# Editing an antibody Fv against a Bradyrhizobium tetratricopeptide repeat protein

The antibody covered a mostly helical surface on a tetratricopeptide repeat protein from Bradyrhizobium. A short loop bearing a glycine and a tryptophan lay at its center, with a hydrophobic patch on one side and charged residues on the other.

Target sequence: MAGGEYGYCLAIALKALERFDESVPLLLEQAQIVQPDAMSWFQLATAYASVGWWREAIDAYERALALDPDYAVAMFDLGGAHWNSGDAATAAEVWAAALERFPDHELSGKLRCNFSFLFSDPAAGQPGDGAR

Starting Fv: VH: EVQLQESGPSLVKPSQTLSLTCSVTGDSITSDHWSWIRKFPGNKLEYMGYISGNGSTDYHPSLKSRISITRDTSKNQHYLQLSSVTTEDTATYYCANYFPDYWGEGTLVTVSA VL: DIVLTQSPATLSVTPGDSVSLSCRASQSVLDQLHWYQQKSHESPRLLIKYASTLVSGIPSRFSGSGSGTDFTLSINSVETEDFGMYFCQQQLGFKVTFGGGTKLEIK

The two are predicted to dock like this:
């Protein structure tokens, strides 16, 4: 696994150094050819998200979830990409589905805490309802 | 459907700053990244740079010292400024999303003394 | 910089002919190659994305093929509305470049 694993590690290191013009081509080759798995698509998605390329990030998160529907972090981050792009309605829909699918996940707890206003019932009328 | 419209002066004198506005309808400018592209006489296209959904910019290296792309999210507009223009900057200027799959109609800008 | 070289520069054909337009990249761009049409007095229109994916609403007589460095746009049975300029474009690593274009004109 020397070539593929080395290429992936290099791409991740370049991403961590915020050298996205070098990391994205490597991550794309990794996801399409070298190791087409959910992790590779997820890592590509996070690189796109870091530079605000929301359409590409969303597409890559969705590809990760198509390969692994139980990839909780990818689903929460997909909601985050919609939120950061200004599409609060879609973000709320994605996050509501993530909360239902992964109710005990650490990220579900954080989401309820940090974004409670998206899930507040107007009839209930208060922040913190259900630890949001 | 996303629609883009360029506006600004069609004539600019050498050494002045070229300023154009792109008005976007049908989507929020925070949901995508937005580009400026120009077409020179002779049908050559040049990608000038972009502004992302989070406000980050990146510019073609040959223009980096003269170009600024900015935005106003409350007006759903982004702007091109190109300083110190010469007659070689005469072109049709397009705004577009990044990919790009939505293009404005284009505006011809002539730089002439 | 990644240079895209399109050939031929001009292609003169009769409606009904089938044609192929070439785009060659100076280094591999994987599948990150897109094709645009620009008719006179119009803005460019995306035809093919990611080398071979036909964009919704584009006639099926258009197709794309290739990967890496050599790419082809094919038009099966050219129609009169197809005349105009054709550009390839790549976006590997956020550095966007366009090819020089091929003019498709009536013979």
């Amino acid at each position: 696994m020397a070539g593929g694993e080395y290429g992936y590690c290099l791409a991740i290191a370049l991403k961590a150094l915020e050298r996205f013009d070098e990391s994205v081509p490597l991550l794309l080759e990794q996801a399409q050819i070298v190791q087409p798995d959910a992790m590779s698509w997820f890592q590509l998605a996070t690189a796109y998200a870091s530079v605000g390329w929301w359409r590409e990030a969303i597409d890559a998160y969705e590809r990760a979830l198509a390969l692994d529907p139980d990839y909780a972090v990818a689903m929460f981050d997909l909601g985050g990409a919609h939120w950061n792009s200004g599409d609060a309605a879609t973000a709320a829909e994605v996050w509501a589905a993530a909360l239902e699918r992964f109710p005990d996940h650490e990220l579900s707890g954080k989401l309820r805490c940090n974004f409670s206003f998206l899930f507040s019932d107007p009839a209930a009328g208060q922040p913190g309802d259900g630890a949001r | 459907e996303v629609q883009l419209q360029e506006s600004g002066p069609s004539l600019v004198k050498p050494s002045q700053t070229l300023s154009l506005t792109c008005s976007v309808t049908g989507d929020s400018i925070t949901s995508d990244h937005w580009s400026w592209i120009r077409k020179f006489p002779g049908n050559k296209l040049e990608y000038m740079g972009y502004i992302s959904g989070n406000g980050s910019t990146d510019y073609h290296p040959s223009l980096k010292s003269r170009i600024s792309i900015t935005r106003d999210t409350s007006k759903n507009q982004h702007y091109l400024q190109l300083s110190s223009v010469t007659t070689e900057d005469t072109a049709t200027y397009y705004c577009a999303n990044y990919f790009p799959d939505y293009w404005g109609e284009g505006t011809l800008v002539t730089v002439s003394a | 910089d990644i240079v895209l070289t399109q050939s031929p520069a001009t292609l003169s054909v009769t409606p009904g002919d089938s044609v192929s337009l070439s785009c060659r990249a100076s280094q591999s761009v994987l599948d990150q190659l897109h094709w645009y049409q620009q008719k006179s007095h119009e803005s460019p229109r995306l035809l093919i994305k990611y080398a071979s994916t036909l964009v919704s609403g584009i006639p099926s007589r258009f197709s794309g093929s290739g990967s890496g460095t050599d790419f082809t746009l094919s038009i099966n049975s050219v129609e009169t509305e197809d005349f105009g300029m054709y550009f390839c474009q790549q976006q590997l690593g956020f550095k966007v470049t366009f090819g020089g274009g091929t003019k498709l004109e009536i013979k």

HC and LC denote the antibody's heavy and light chains, each numbered sequentially rather than by an antibody scheme. All structures and effects on binding were computed, not measured. Each design was compared with the baseline, the best design up to that point.

## HC S52M

HC S52, in CDR-H2, hydrogen-bonded to the backbone of target V51 and rested against G52. With methionine there, the design was predicted to bind worse. The complex could not be modelled reliably, but a long side chain probably fits poorly so close to the target's backbone.

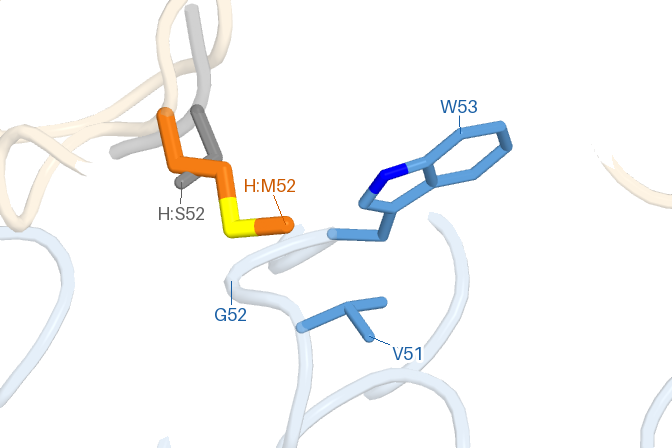
HC S52M overlaid on the baseline pose near target V51, G52 and W53, with the old side chain gray, the new one orange and target residues blue. Only one of the repeated predictions is pictured each time, with dashes for its possible hydrogen bonds; the discussion ignores those that don't recur across predictions.

## LC F94N

LC F94, in CDR-L3, sat among target F20, D21, V24, Y48, V51 and W53. Changing it to asparagine decreased predicted affinity sharply and left the binding geometry uncertain. A small polar amide presumably could not replace a phenyl ring in this largely hydrophobic pocket.

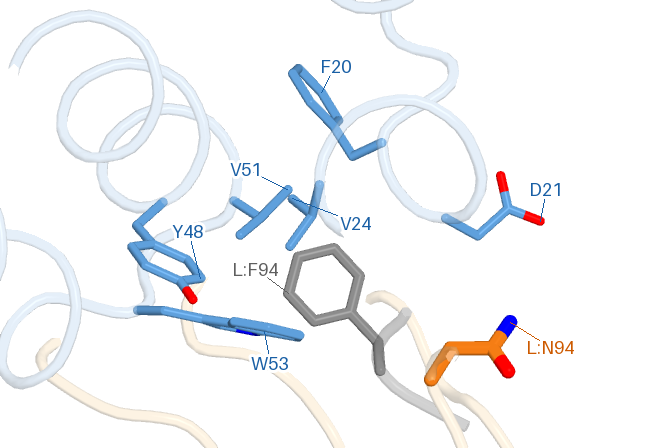
LC F94N with target F20, D21, V24, Y48, V51 and W53.

## HC Y98N

In CDR-H3, HC Y98 leaned against target W53. The asparagine design was predicted to bind far better and became the baseline. N98 lay against target R55 instead, while HC S56 reached target V51 and LC Q91 reached W53. Removing the bulky ring may have let both chains settle more closely around the target loop.

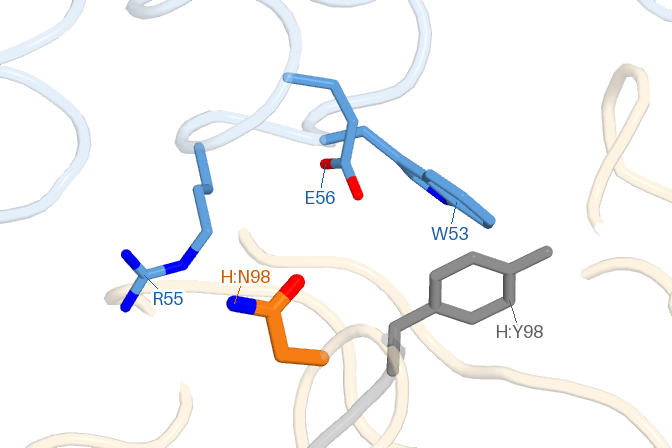
HC Y98N with target W53, R55 and E56.

## HC Y50W

HC Y50, in CDR-H2, also contacted target W53, though in the current baseline it lacked its original hydrogen bond to that residue. Predicted affinity increased with tryptophan, and the edit was kept alongside HC Y98N. W50 maintained the W53 contact, and HC N98 gained a hydrogen bond to target E56. The broader ring may have covered W53 more fully.

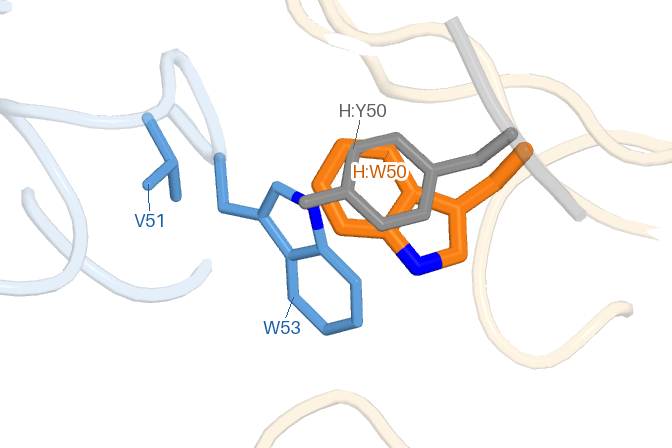
HC Y50W with target V51 and W53.

## HC S52G

Glycine removed the HC S52 side chain, which touched target G52 and hydrogen-bonded to the V51 backbone. Predicted affinity was essentially unchanged, so the baseline stood.

The glycine only grazed those residues, and HC T30 lost its hydrogen bond to the target S85 backbone. However, HC W50 and N54 picked up target V51, and HC D32 bonded to the target W54 backbone, perhaps compensating.

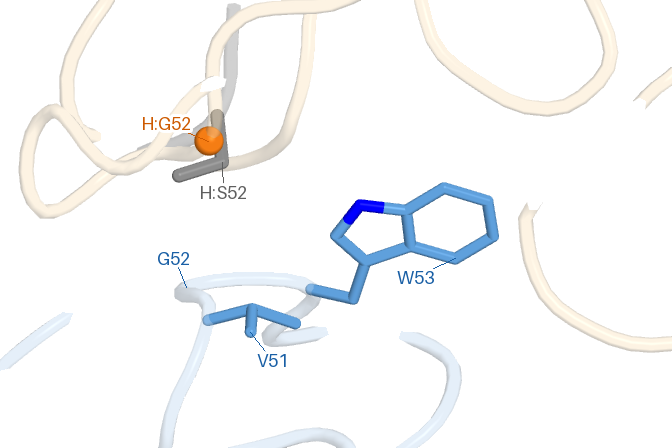
HC S52G with target V51, G52 and W53.

## HC G53K

HC G53, in CDR-H2, formed a backbone-to-backbone hydrogen bond with target G52. Lysine here was predicted to bind far worse, and no dependable model of the complex emerged. Where two backbones approach this closely, there is probably little room for a side chain.

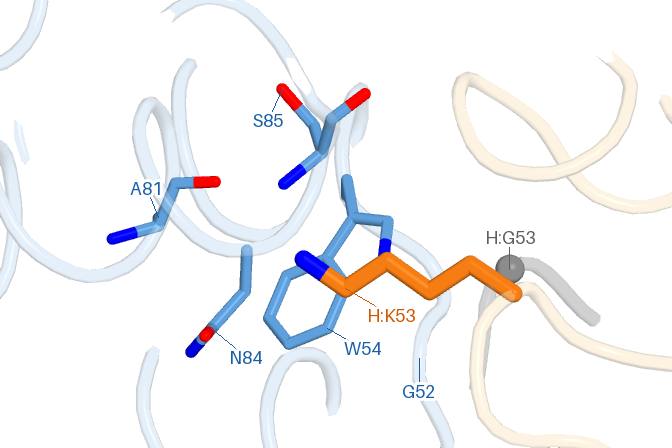
HC G53K overlaid on the baseline pose near target G52, W54, A81, N84 and S85.

## LC D31E

LC D31, in CDR-L1, hydrogen-bonded to target Q32. Lengthening it to glutamate made no appreciable difference to predicted affinity, and the edit was not retained. E31 hardly reached target Q32, but neighboring LC Q32 formed a hydrogen bond to it, possibly making up the loss.

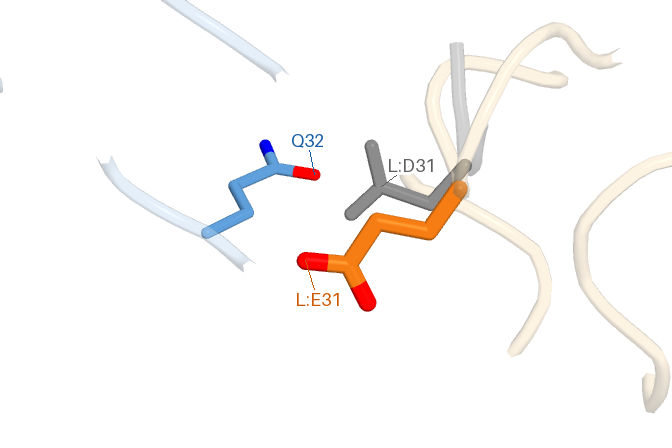
LC D31E with target Q32.

## HC S52D

Aspartate replaced HC S52, the hydrogen-bond partner of the target V51 backbone and a neighbor of G52. Predicted affinity decreased steeply.

D52 merely brushed target V51 and W53. HC G53 and N54 both lost their contacts with target G52, and HC T30 its bond to S85, despite gains at HC S31 and LC D31. A carboxylate cannot donate a hydrogen bond and is costly to bury. Since glycine was tolerated, added bulk and charge were likelier causes than the missing hydroxyl.

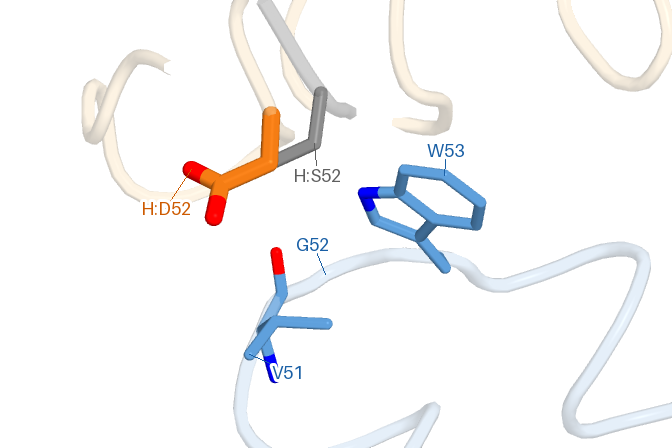
HC S52D with target V51, G52 and W53.

## HC D101G

HC D101, in CDR-H3, made a salt bridge with target R55. The glycine design was predicted to bind about as well as the baseline, which stayed in place. G101 had no lasting contact with the target. The bridge apparently contributed little, perhaps because HC D32 also paired with R55.

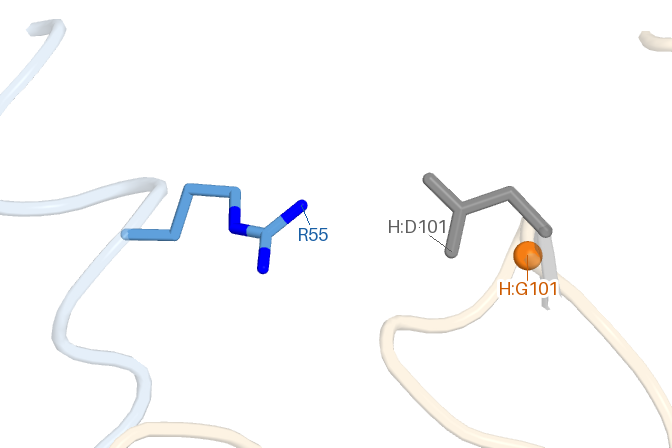
HC D101G with target R55.

## HC G53H

Histidine was placed at HC G53, whose backbone bonded to that of target G52. The design was predicted to bind worse.

H53 lay against target V51 and G52 without that bond. HC S52 lost its hydrogen bond to target V51, and HC T30 its bonds to W54 and S85, although HC S31 and LC L30 gained contacts. Making room for the ring probably disturbed the backbone pairing.

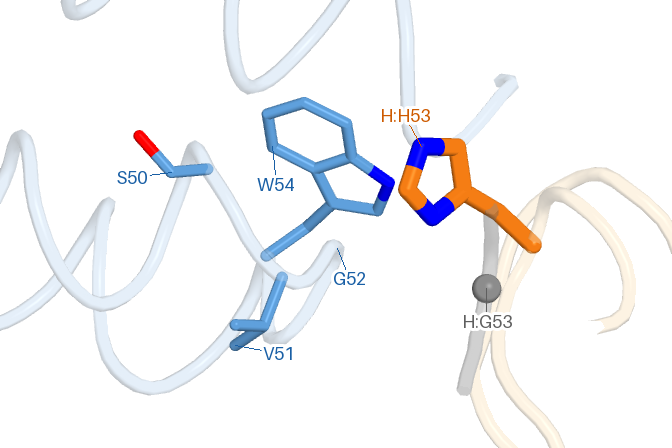
HC G53H with target S50, V51, G52 and W54.

## HC G53R

This design put arginine at HC G53, opposite the backbone of target G52. The decrease in predicted affinity was large.

R53 reached target W54 and N84 and hydrogen-bonded to the N84 and G128 backbones, while LC D31 gained a salt bridge with target R63. Yet the bond to G52 disappeared, along with the same HC T30 and S52 bonds lost with histidine. The new contacts apparently could not repay the loss of the close fit that glycine allowed.

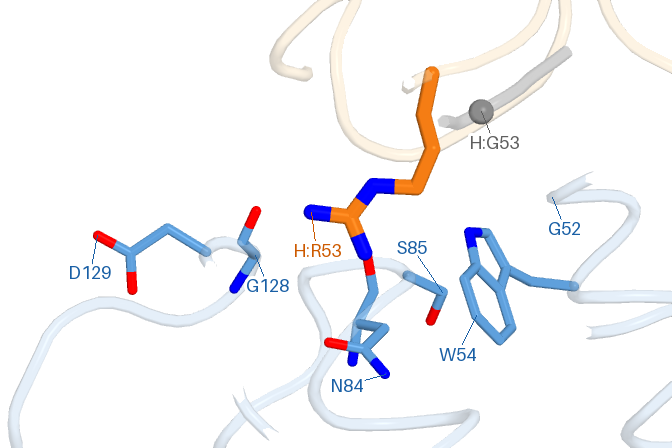
HC G53R with target G52, W54, N84, S85, G128 and D129.

## LC L92Y

LC L92, in CDR-L3, rested on target P25. With tyrosine, predicted affinity decreased.

Y92 touched target P25 and L28 and hydrogen-bonded to the P25 backbone. LC L30 gained a contact with target I33 and LC Q91 a bond to E56, but HC T30 lost its bond to target W54 and HC S56 left V51. The larger ring may have shifted the Fv at the heavy chain's expense.

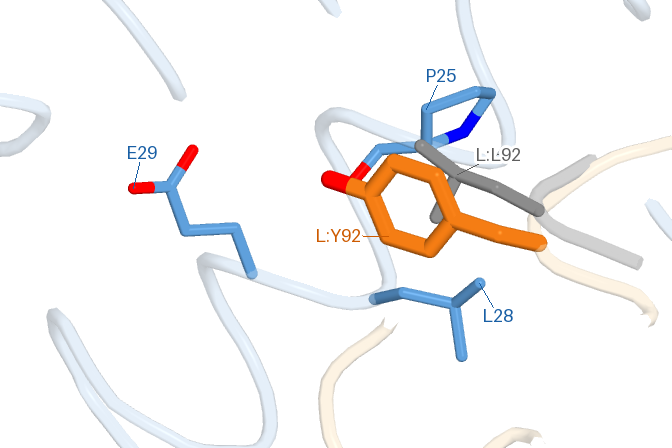
LC L92Y with target P25, L28 and E29.

## HC F99L

HC F99, in CDR-H3, only skimmed target R55. Leucine was predicted to bind better, and this edit joined HC Y50W/Y98N in the baseline. L99 made no persistent contact with the target, so the contacts did not explain the gain. An indirect effect on the shape of CDR-H3 was one possibility.

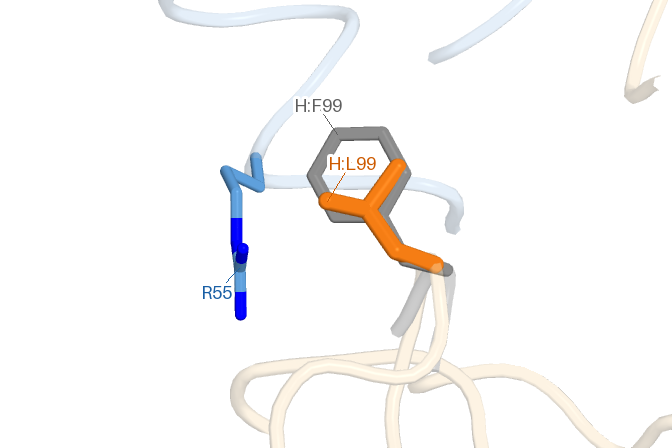
HC F99L with target R55.

## HC H33L

HC H33, in CDR-H1, lay against target W53. Swapping it for leucine decreased predicted affinity greatly, and the complex could not be positioned with any certainty. The flat, polar imidazole probably complemented the tryptophan in a way that a branched aliphatic side chain could not.

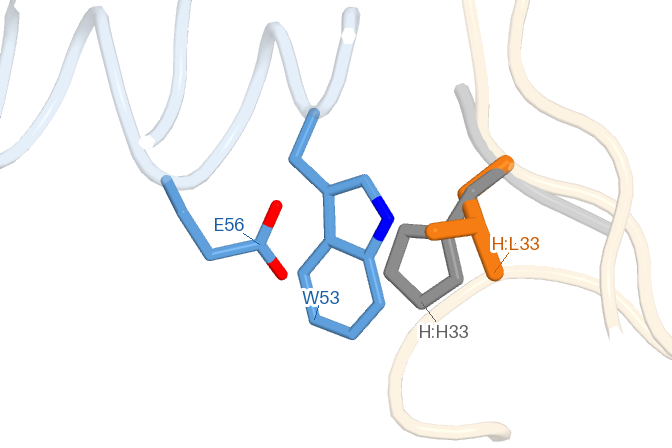
HC H33L overlaid on the baseline pose near target W53 and E56.

## HC D32Y

HC D32, in CDR-H1, formed a salt bridge with target R55 but also sat near the like-charged E56. The tyrosine design was predicted to bind much worse.

Y32 still touched R55, without the charge pairing. HC S31 gained a bond to the target S85 backbone, but HC N98 lost its bond to target E56 and LC Q91 its contact with W53. The lost salt bridge, the added bulk or both probably outweighed any relief from repulsion.

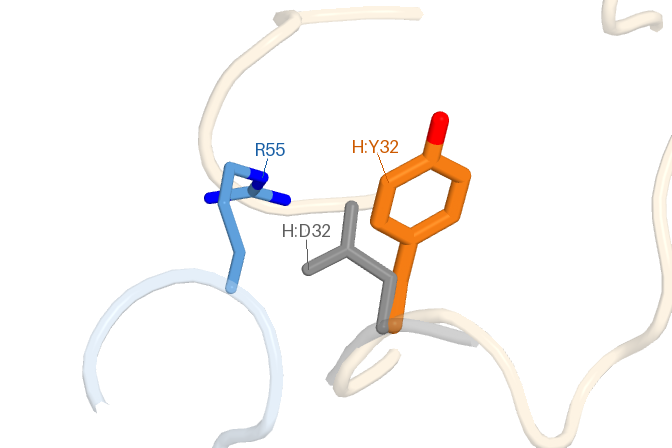
HC D32Y with target R55.

## HC S52G with HC F99L present

HC S52 still touched target G52 and bonded to the V51 backbone when glycine was tried in the newer baseline. Predicted affinity stayed about level, and serine was retained.

As before, the glycine made only glancing contact and HC T30 lost its bond to target S85. HC N54 gained a contact with target V51 and a bond to the G52 backbone, and LC K95 reached target D21. Neighboring residues again seemed able to compensate.

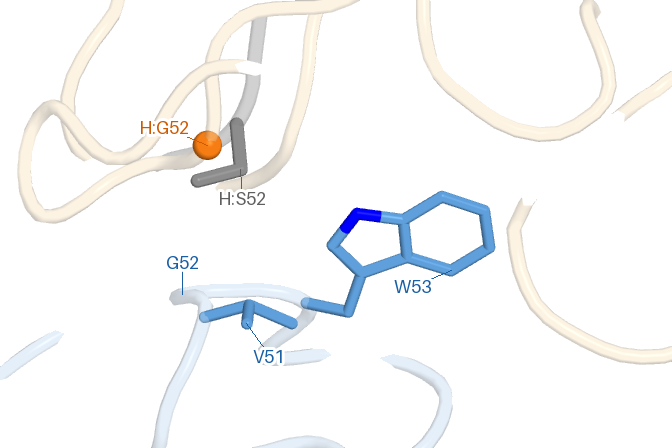
HC S52G with target V51, G52 and W53.

## The resulting design

The best design carried HC Y50W/Y98N/F99L and an unchanged light chain. It was predicted to bind far better than the starting Fv, and its interface was modelled with confidence.

Final Fv: VH: EVQLQESGPSLVKPSQTLSLTCSVTGDSITSDHWSWIRKFPGNKLEYMGWISGNGSTDYHPSLKSRISITRDTSKNQHYLQLSSVTTEDTATYYCANNLPDYWGEGTLVTVSA VL: DIVLTQSPATLSVTPGDSVSLSCRASQSVLDQLHWYQQKSHESPRLLIKYASTLVSGIPSRFSGSGSGTDFTLSINSVETEDFGMYFCQQQLGFKVTFGGGTKLEIK

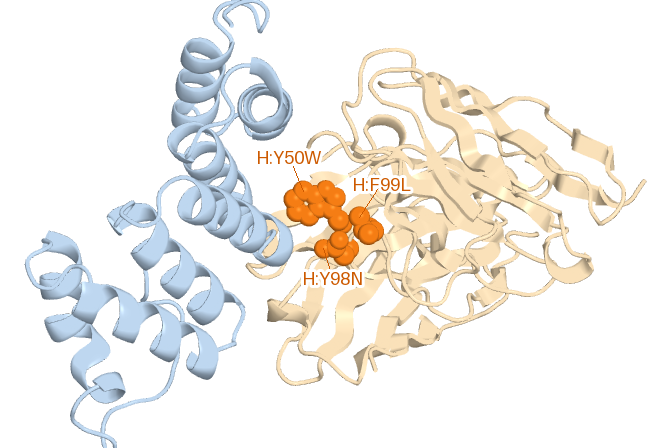
The whole final complex, with the target pale blue, the binder pale orange and side chains that differ from the start as orange spheres.

## What this target wants from a binder

The predictions favored a close fit around the target's G52 and W53 loop. Target W53 was best served by histidine at HC 33, tryptophan at HC 50 and phenylalanine at LC 94, the last also filling the pocket lined by target F20, V24, Y48 and V51. Leucine at HC 33 and asparagine at LC 94 were strongly disfavored.

Against the loop's backbone, the models preferred glycine at HC 53 and a small neutral residue, serine or glycine, at HC 52. Every larger replacement tried at these positions lowered predicted affinity.

Near target R55 and E56, they favored aspartate at HC 32, asparagine at HC 98 and leucine at HC 99 over the aromatic alternatives. The salt bridge from HC 101 appeared dispensable. At the light-chain edge, either acidic residue served at LC 31, and leucine outperformed tyrosine at LC 92. The predictions argued against adding bulk to gain local contacts when it cost the heavy chain its hydrogen bonds to the target's backbone.